The target was a DUF968 domain-containing protein, of which the sequence used here may represent a single domain. The binding site combined helical surface with adjoining loops, and the binder was a nanobody (VHH).

Target sequence: MSTAAEKRYMAQVAALGCAICRRLGLGVTPAQVHHPRADAGMGQRASDFDTIPLCPYHHTGDGGFHALGPVRFAAEYGVTERELTEQTRRDVEQANTDARLW

Starting nanobody: EVQLVESGGGVVQPGGSLRLSCAASGFAVSRAAWYWYRQAAGIERELIASIFARWRTLYVDSVKGRFTISRDNSENTMYLQMNSLRAEDTGLYYCAALIKLPNGQQKKYWGQGTLVTVSS

Backbone model:
């Protein structure tokens, strides 16, 4: 069961919009929260703090992580799940900083 | 109506060069993510080059240093410059574009393909 902090983080992740659409220059697209499948051992789920925002097309659609798998996804977009997790953490922190200034 | 039309394919000797063009209509070339794919006989269509936001380019290892993807916004056209061609580069070459439609959904469009044959 996710903590209140984890649920808040995942809501902030979704609010960023699809990480791949932004990278491609397609603007902000409504996103789902994706838990990376990074090699962490059998049966383990990535932390809620490792989640990344992907729209339906880039999550489960034809150009998405589920359809392509990690190798083809990275080849197609030039970025790995881990790199997206790191960028997502930076983006959430930037959004939090911006909100405090207003 | 969105259309992509490839041209520039042909027969070339090993070591030669070709420049493929992908002319776009129905949207601005600067507003899409762009891809070149190729398909050899009996093999799945494979991505070989892409260009997207901030002129970021990506290439598969087999074409790095030999192929260059570019776009010309004034001609609404994308290009693939292919140098040092090898027999293994023979295949049908497709351009593709991923576009965000007015309704917010993304759609990938494909050209019809242009044939490249590398033989002595």
């Amino acid at each position: 069961m996710s903590t209140a902090a984890e649920k808040r983080y995942m809501a902030q992740v979704a609010a960023l919009g699809c990480a791949i659409c932004r990278r491609l220059g397609l603007g902000v697209t409504p996103a789902q929260v994706h838990h990376p499948r990074a090699d962490a051992g059998m049966g383990q789920r990535a932390s809620d703090f490792d989640t990344i925002p992907l729209c339906p097309y880039h999550h489960t659609g034809d150009g998405g992580f589920h359809a392509l798998g990690p190798v083809r996804f990275a080849a197609e977009y030039g970025v790995t799940e881990r790199e997206l997790t790191e960028q997502t953490r930076r983006d959430v922190e930037q959004a939090n900083t911006d909100a405090r200034l207003w | 109506e969105v259309q992509l039309v490839e041209s520039g394919g042909g027969v070339v000797q090993p070591g030669g060069s070709l420049r493929l063009s992908c002319a776009a209509s129905g949207f601005a070339v600067s507003r899409a993510a762009w891809y070149w794919y190729r398909q050899a006989a009996g093999i799945e269509r494979e991505l070989i080059a892409s260009i997207f936001a901030r002129w970021r380019t990506l290439y598969v290892d087999s074409v790095k240093g030999r192929f260059t993807i570019s776009r010309d916004n004034s001609e609404n056209t994308m290009y693939l410059q292919m140098n040092s061609l090898r027999a293994e580069d023979t295949g049908l070459y497709y351009c593709a574009a991923l576009i965000k439609l007015p309704n917010g959904q993304q759609k990938k469009y494909w050209g019809q393909g242009t044939l490249v044959t590398v033989s002595s």

Residues were numbered sequentially along each chain, without an antibody numbering scheme. The target offered hydrophobic surface at Leu24, Leu26, Tyr57 and Tyr77, and charges at Arg23 and Glu76. The nanobody met it mainly through its three complementarity-determining regions (CDRs). Each nanobody variant was compared with the baseline, the best design up to that point. All structures, and all judgments of whether binding improved, weakened or held, were computed rather than measured.

## Variant 1: positions 33 and 98

Ala33 to Leu, combined with Leu98 to Asn, gave a poorer predicted binder. Ala33 had rested against target Leu24, and Leu98 against target Leu26 and Tyr57. The variant could not be placed reliably, and either crowding at 33 or lost hydrophobic contact at 98 may have been responsible.

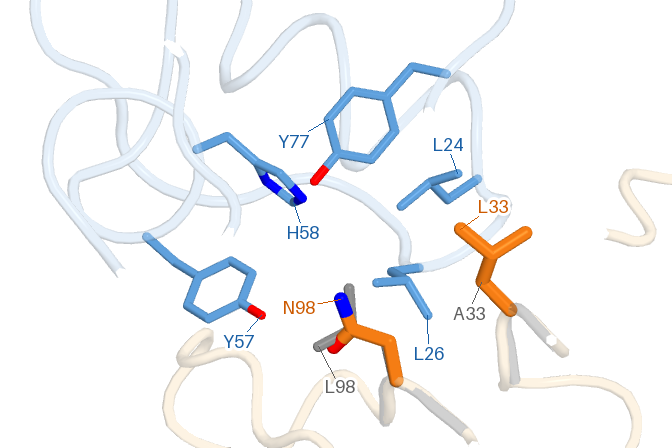
Ala33 to Leu and Leu98 to Asn are overlaid on the baseline pose, with old side chains gray, new ones orange and target residues, including Leu24, Leu26 and Tyr57, blue. Throughout, dashed lines are the polar contacts of just the one model drawn; the description keeps to bonds found in a majority of the models.

## Variant 2: position 98

Leu98 to Ala alone also ranked lower. No dependable pose emerged, but a methyl group was probably too short to reach target Leu26 and Tyr57 as leucine had.

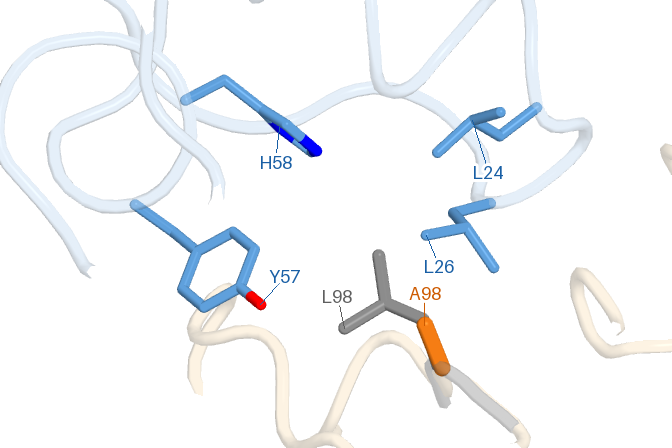
Leu98 to Ala is overlaid on the baseline pose near target Leu26 and Tyr57.

## Variant 3: positions 35 and 58

With Tyr35 to Leu and Leu58 to Phe, predicted affinity fell. Tyr35 had lain against target Glu76, and Leu58 against target Tyr77 and Gly78. Removing one ring and adding another may have spoiled this fit, although the new pose was uncertain and the effects could not be separated.

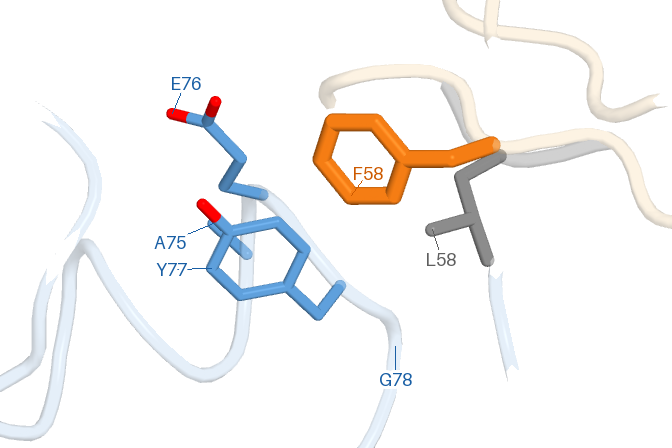
Leu58 to Phe is overlaid on the baseline pose beside target Tyr77 and Gly78.

## Variant 4: position 100

Lys100 to Gln ranked lower. From CDR3, the lysine had hydrogen-bonded to target Thr29 and the backbone of target Leu26 and Val28. The variant's placement was unresolved, but a shorter, neutral amide was presumably a poor replacement for an ammonium group able to serve several acceptors at once.

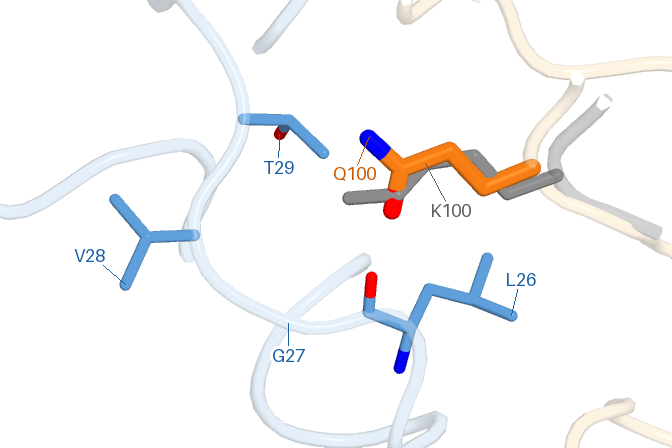
Lys100 to Gln is shown with target Leu26 through Thr29.

## Variant 5: positions 54 and 104

Arg54 to Asn, together with Gly104 to Asn, gave a far better predicted binder and became the baseline. Arg54 had made no consistent contact, whereas Asn54 hydrogen-bonded to the backbone of target Arg23 and lay against target Gly25. Gly104 had only grazed target Thr29, while Asn104 rested on target Pro30.

Binder Ala53 also gained packing against target Gly25, as did binder Lys100 against target Thr29. A compact amide may have suited the surroundings of target Arg23 better than another positive charge, but neither substitution was tested alone.

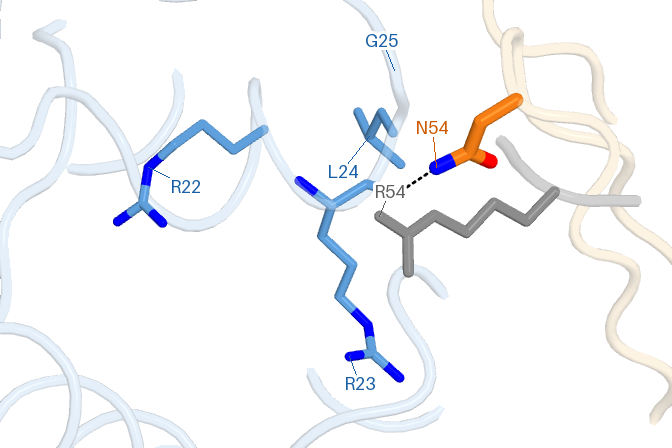
Arg54 to Asn is shown with target Arg22 through Gly25.

## Variant 6: positions 53 and 54

When Ala53 to Tyr was paired with Asn54 to Trp, predicted affinity fell sharply. Ala53 had shared a backbone-to-backbone hydrogen bond with target Leu24, next to the bond from Asn54 to target Arg23. Such a close approach probably left little room for two aromatic side chains, and no reliable complex was obtained.

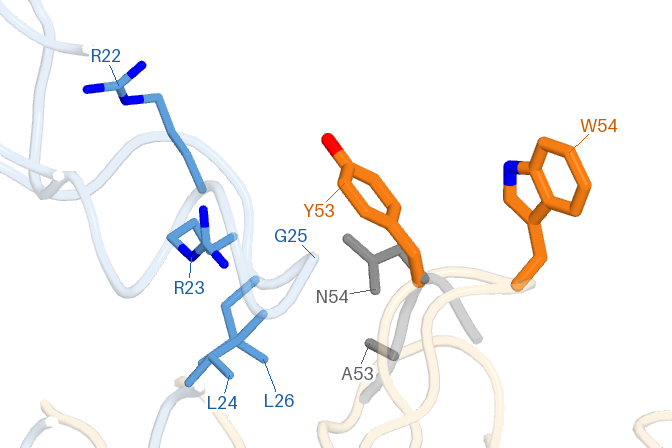
Ala53 to Tyr and Asn54 to Trp are shown with target Arg22 through Leu26.

## Variant 7: position 106

Gln106 to Leu ranked higher and was carried forward. Both side chains packed against target Cys21 and Tyr57, so the gain involved no new partner. Leucine probably matched this largely nonpolar surface better, avoiding the cost of stripping water from an amide.

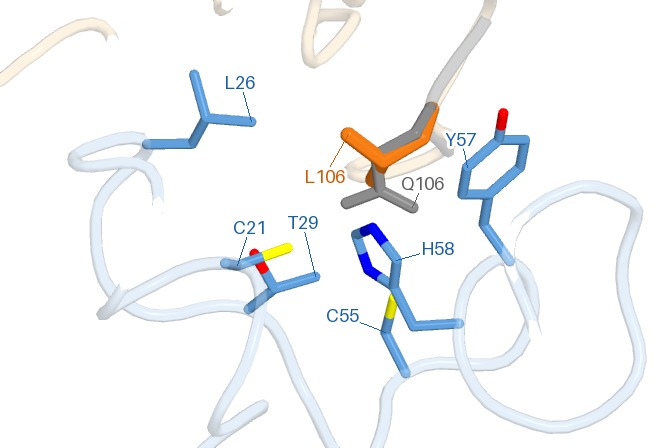
Gln106 to Leu is shown near target Cys21, Cys55 and Tyr57.

## Variant 8: position 100

Lys100 to Leu produced a much poorer predicted binder. Leucine still packed against target Thr29 but lost the hydrogen bonds to that residue and to the neighbouring target backbone. Packing alone apparently could not replace the lysine's polar tip.

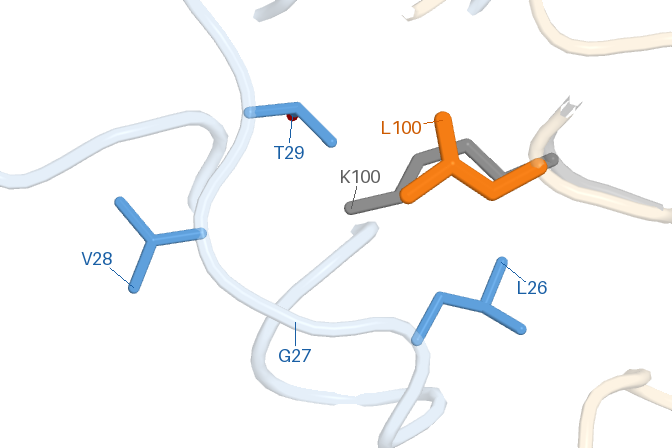
Lys100 to Leu is shown with target Leu26 through Thr29.

## Variant 9: positions 34 and 35

With Trp34 to Leu and Tyr35 to Phe, predicted affinity rose, and both substitutions entered the baseline. Neither residue at 34 engaged the target consistently, and Phe35 lay against target Glu76 as tyrosine had. Binder Tyr37, in the framework, gained a hydrogen bond to that glutamate. This suggested a small local adjustment, which could not be assigned to either substitution.

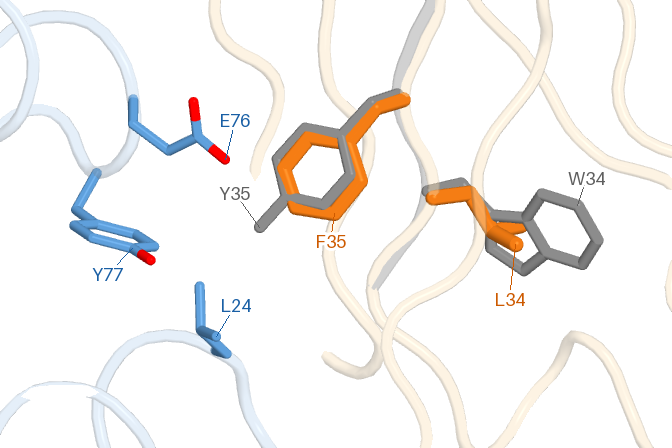
Trp34 to Leu and Tyr35 to Phe are shown with target Leu24, Glu76 and Tyr77.

## Variant 10: positions 56 and 108

Arg56 to Gln with Lys108 to His ranked far lower. Arg56 had packed against target Arg23 despite their like charges, and Lys108 had formed a salt bridge with target Glu76. Any relief of repulsion was apparently outweighed, though the pose was too uncertain to show how.

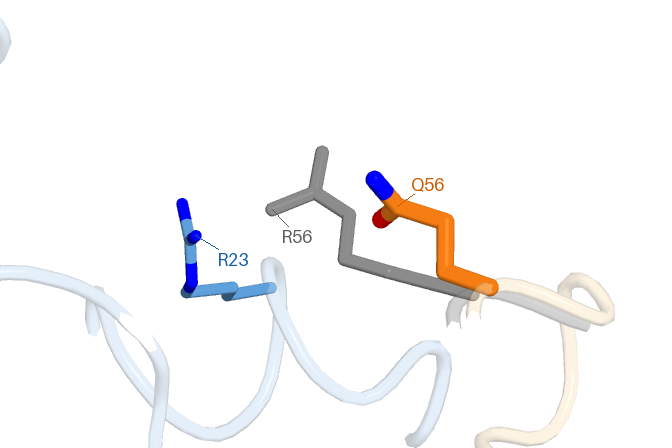
Arg56 to Gln is overlaid on the baseline pose beside target Arg23.

## Variant 11: positions 53 and 56

Pairing Ala53 to Val with Arg56 to Gln made predicted affinity fall steeply. The nanobody adopted a different pose, in which Val53 lacked alanine's contacts with target Leu24 and Gly25. Residue 56 left target Arg23, hydrogen-bonding instead to target Thr80 and packing against it and target Arg82. Branched valine may have obstructed the close backbone approach, but the glutamine could also have driven the shift.

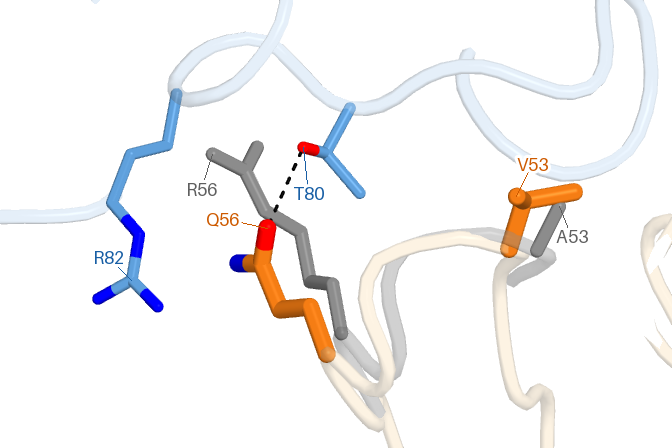
Ala53 to Val and Arg56 to Gln are shown with target Thr80 and Arg82, the baseline binder overlaid on the new pose.

## Variant 12: position 31

Arg31 to Thr left predicted affinity essentially unchanged and was not retained. Both residues only brushed target Leu26, consistent with a peripheral position where length and charge mattered little.

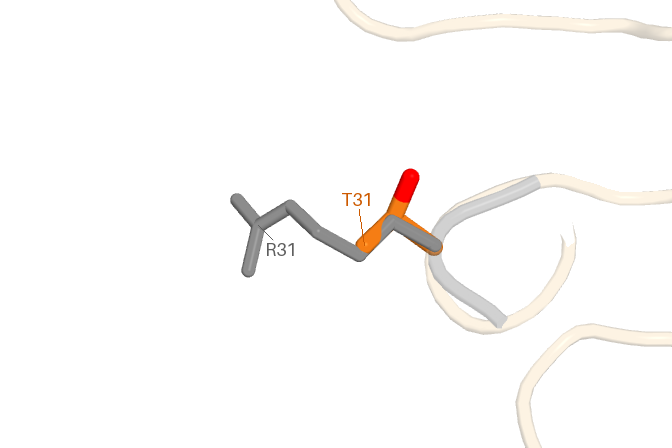
Arg31 to Thr is shown with no target residue near enough to draw.

## Variant 13: position 35

Phe35 to Met ranked about level with the baseline, which kept phenylalanine. Methionine did not maintain the ring's packing against target Glu76, suggesting that this contact contributed little by itself.

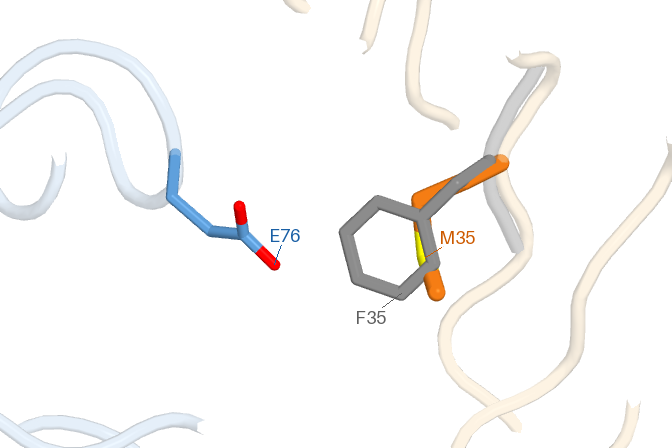
Phe35 to Met is shown with target Glu76.

## Variant 14: position 52

Phe52 to Ile gave a poorer predicted binder. The ring had spanned target Leu24 and Tyr77, whereas isoleucine reached only the former. Binder Asn54 also lost its contacts with target Arg23 and Gly25, and binder Tyr37 replaced Phe35 in packing against target Glu76. The larger ring may therefore have helped seat CDR2 as a whole.

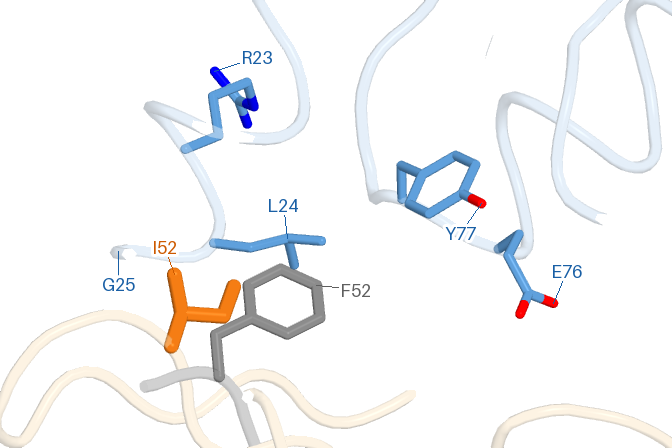
Phe52 to Ile is shown near target Leu24, Glu76 and Tyr77.

## Variant 15: position 108

Lys108 to His on its own ranked far lower. Histidine, shorter and mostly uncharged at neutral pH, probably could not preserve the salt bridge to target Glu76, although no trustworthy pose confirmed this. The substitution could thus have accounted for the decline in variant 10 without any contribution from position 56.

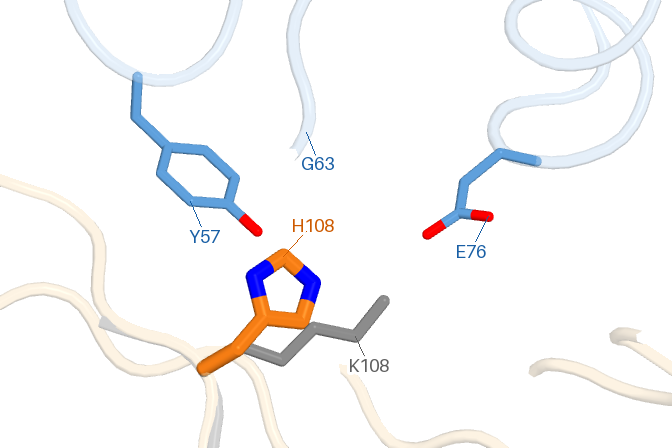
Lys108 to His is overlaid on the baseline pose near target Tyr57, Gly63 and Glu76.

## Variant 16: positions 33 and 100

Ala33 to Arg with Lys100 to Gly yielded a much poorer predicted binder. Glycine removed the side chain that had hydrogen-bonded to the target loop, while arginine put bulk and charge where alanine had met target Leu24. Either could have been costly, and the binding geometry remained undetermined.

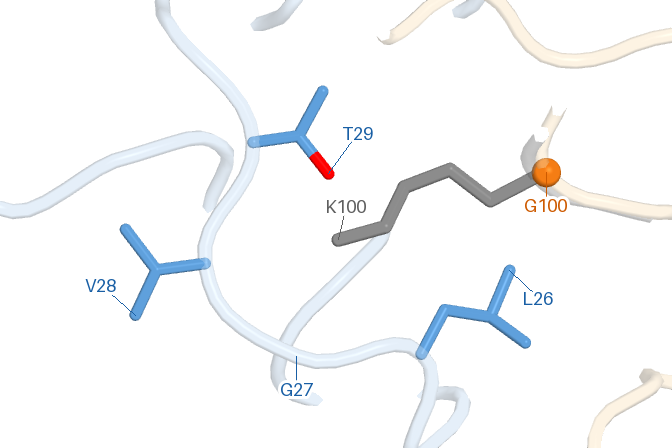
Lys100 to Gly is overlaid on the baseline pose beside target Leu26 through Thr29.

## Variant 17: positions 56 and 58

After Arg56 to Tyr and Leu58 to Ile, predicted affinity fell substantially. Tyr56 only skimmed target Arg23, where arginine had packed, and Ile58 kept contact with target Tyr77 but not Gly78. Binder Phe35 also lost its packing against target Glu76. The looser fit seemed to outweigh any benefit from removing a like charge.

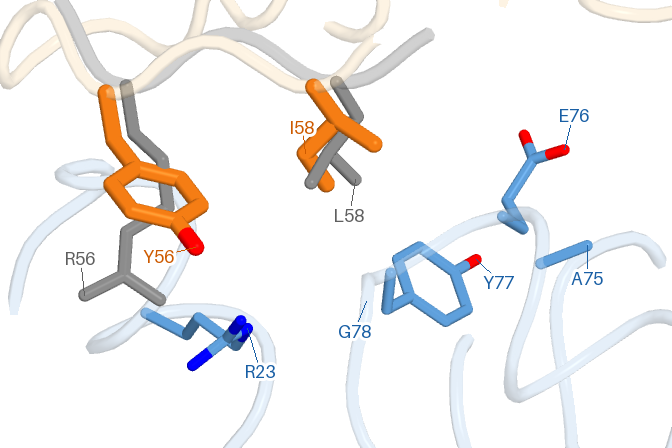
Arg56 to Tyr and Leu58 to Ile are shown with target Arg23, Tyr77 and Gly78.

## Variant 18: position 100

Lys100 to Leu, repeated on the baseline containing Leu34 and Phe35, ranked lower. Again the hydrogen bonds disappeared and only packing against target Thr29 remained. The contacts did not explain why the penalty was milder than in variant 8.

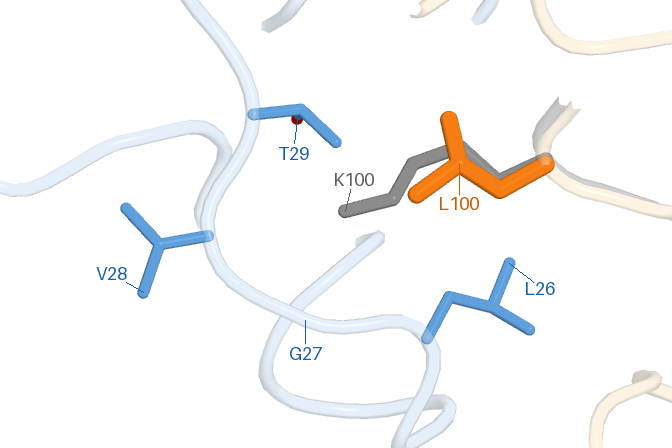
Lys100 to Leu is shown beside target Leu26, Val28 and Thr29.

## Variant 19: positions 32 and 106

Ala32 to Val with Leu106 to Tyr ranked far lower. Ala32 had made marginal contact with target Leu26, and Leu106 had sat against target Cys21 and Tyr57. Either larger side chain might have caused crowding, but the variant could not be positioned with confidence.

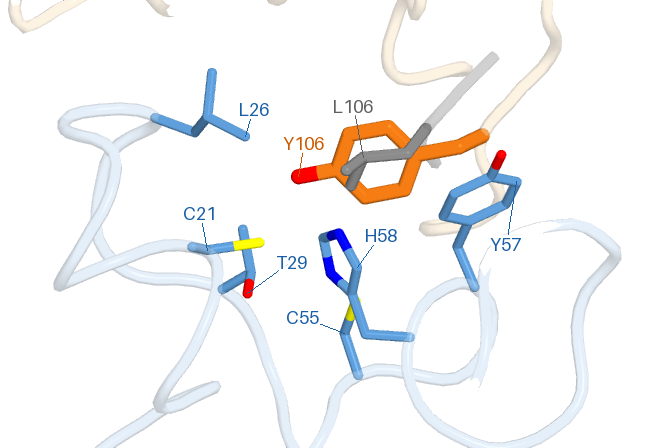
Leu106 to Tyr is shown near target Cys21, Cys55 and Tyr57.

## The resulting design and the target's preferences

The best design was variant 9, a far better predicted binder than the starting nanobody, with a confidently modelled interface. It carried Trp34 to Leu, Tyr35 to Phe, Arg54 to Asn, Gly104 to Asn and Gln106 to Leu.

Final nanobody: EVQLVESGGGVVQPGGSLRLSCAASGFAVSRAALFWYRQAAGIERELIASIFANWRTLYVDSVKGRFTISRDNSENTMYLQMNSLRAEDTGLYYCAALIKLPNNQLKKYWGQGTLVTVSS

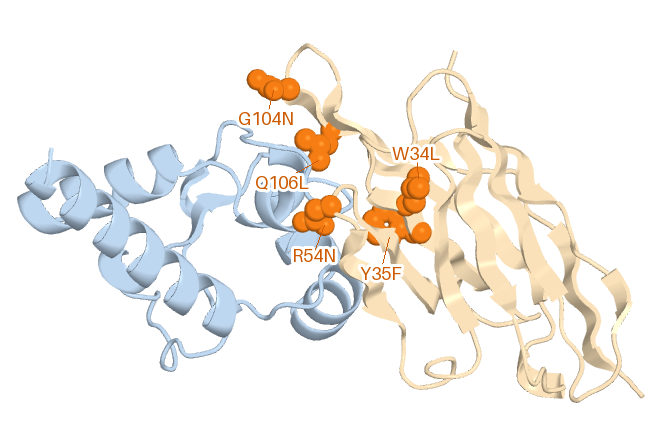
The whole final complex is shown with the target pale blue, the binder pale orange and the side chains that differ from the start as orange spheres.

The predictions favored two lysines in the binder's CDR3: Lys100 donating hydrogen bonds to the target loop from Leu26 to Thr29, and Lys108 pairing with target Glu76. They also favored hydrophobic side chains with sufficient reach, namely leucines at 98 and 106 against target Tyr57 and phenylalanine at 52 across target Leu24 and Tyr77. Single substitutions supported each of these preferences.

Less directly, paired substitutions favored small binder residues at 33 and 53, asparagines at 54 and 104, Leu34 with Phe35, and retention of Arg56 and Leu58. Threonine was tolerated at 31, as was methionine at 35. The predictions argued against replacing either lysine with a shorter, neutral residue, trimming the side chains at 52 or 98, or adding bulk where CDR2 lay close to the target backbone.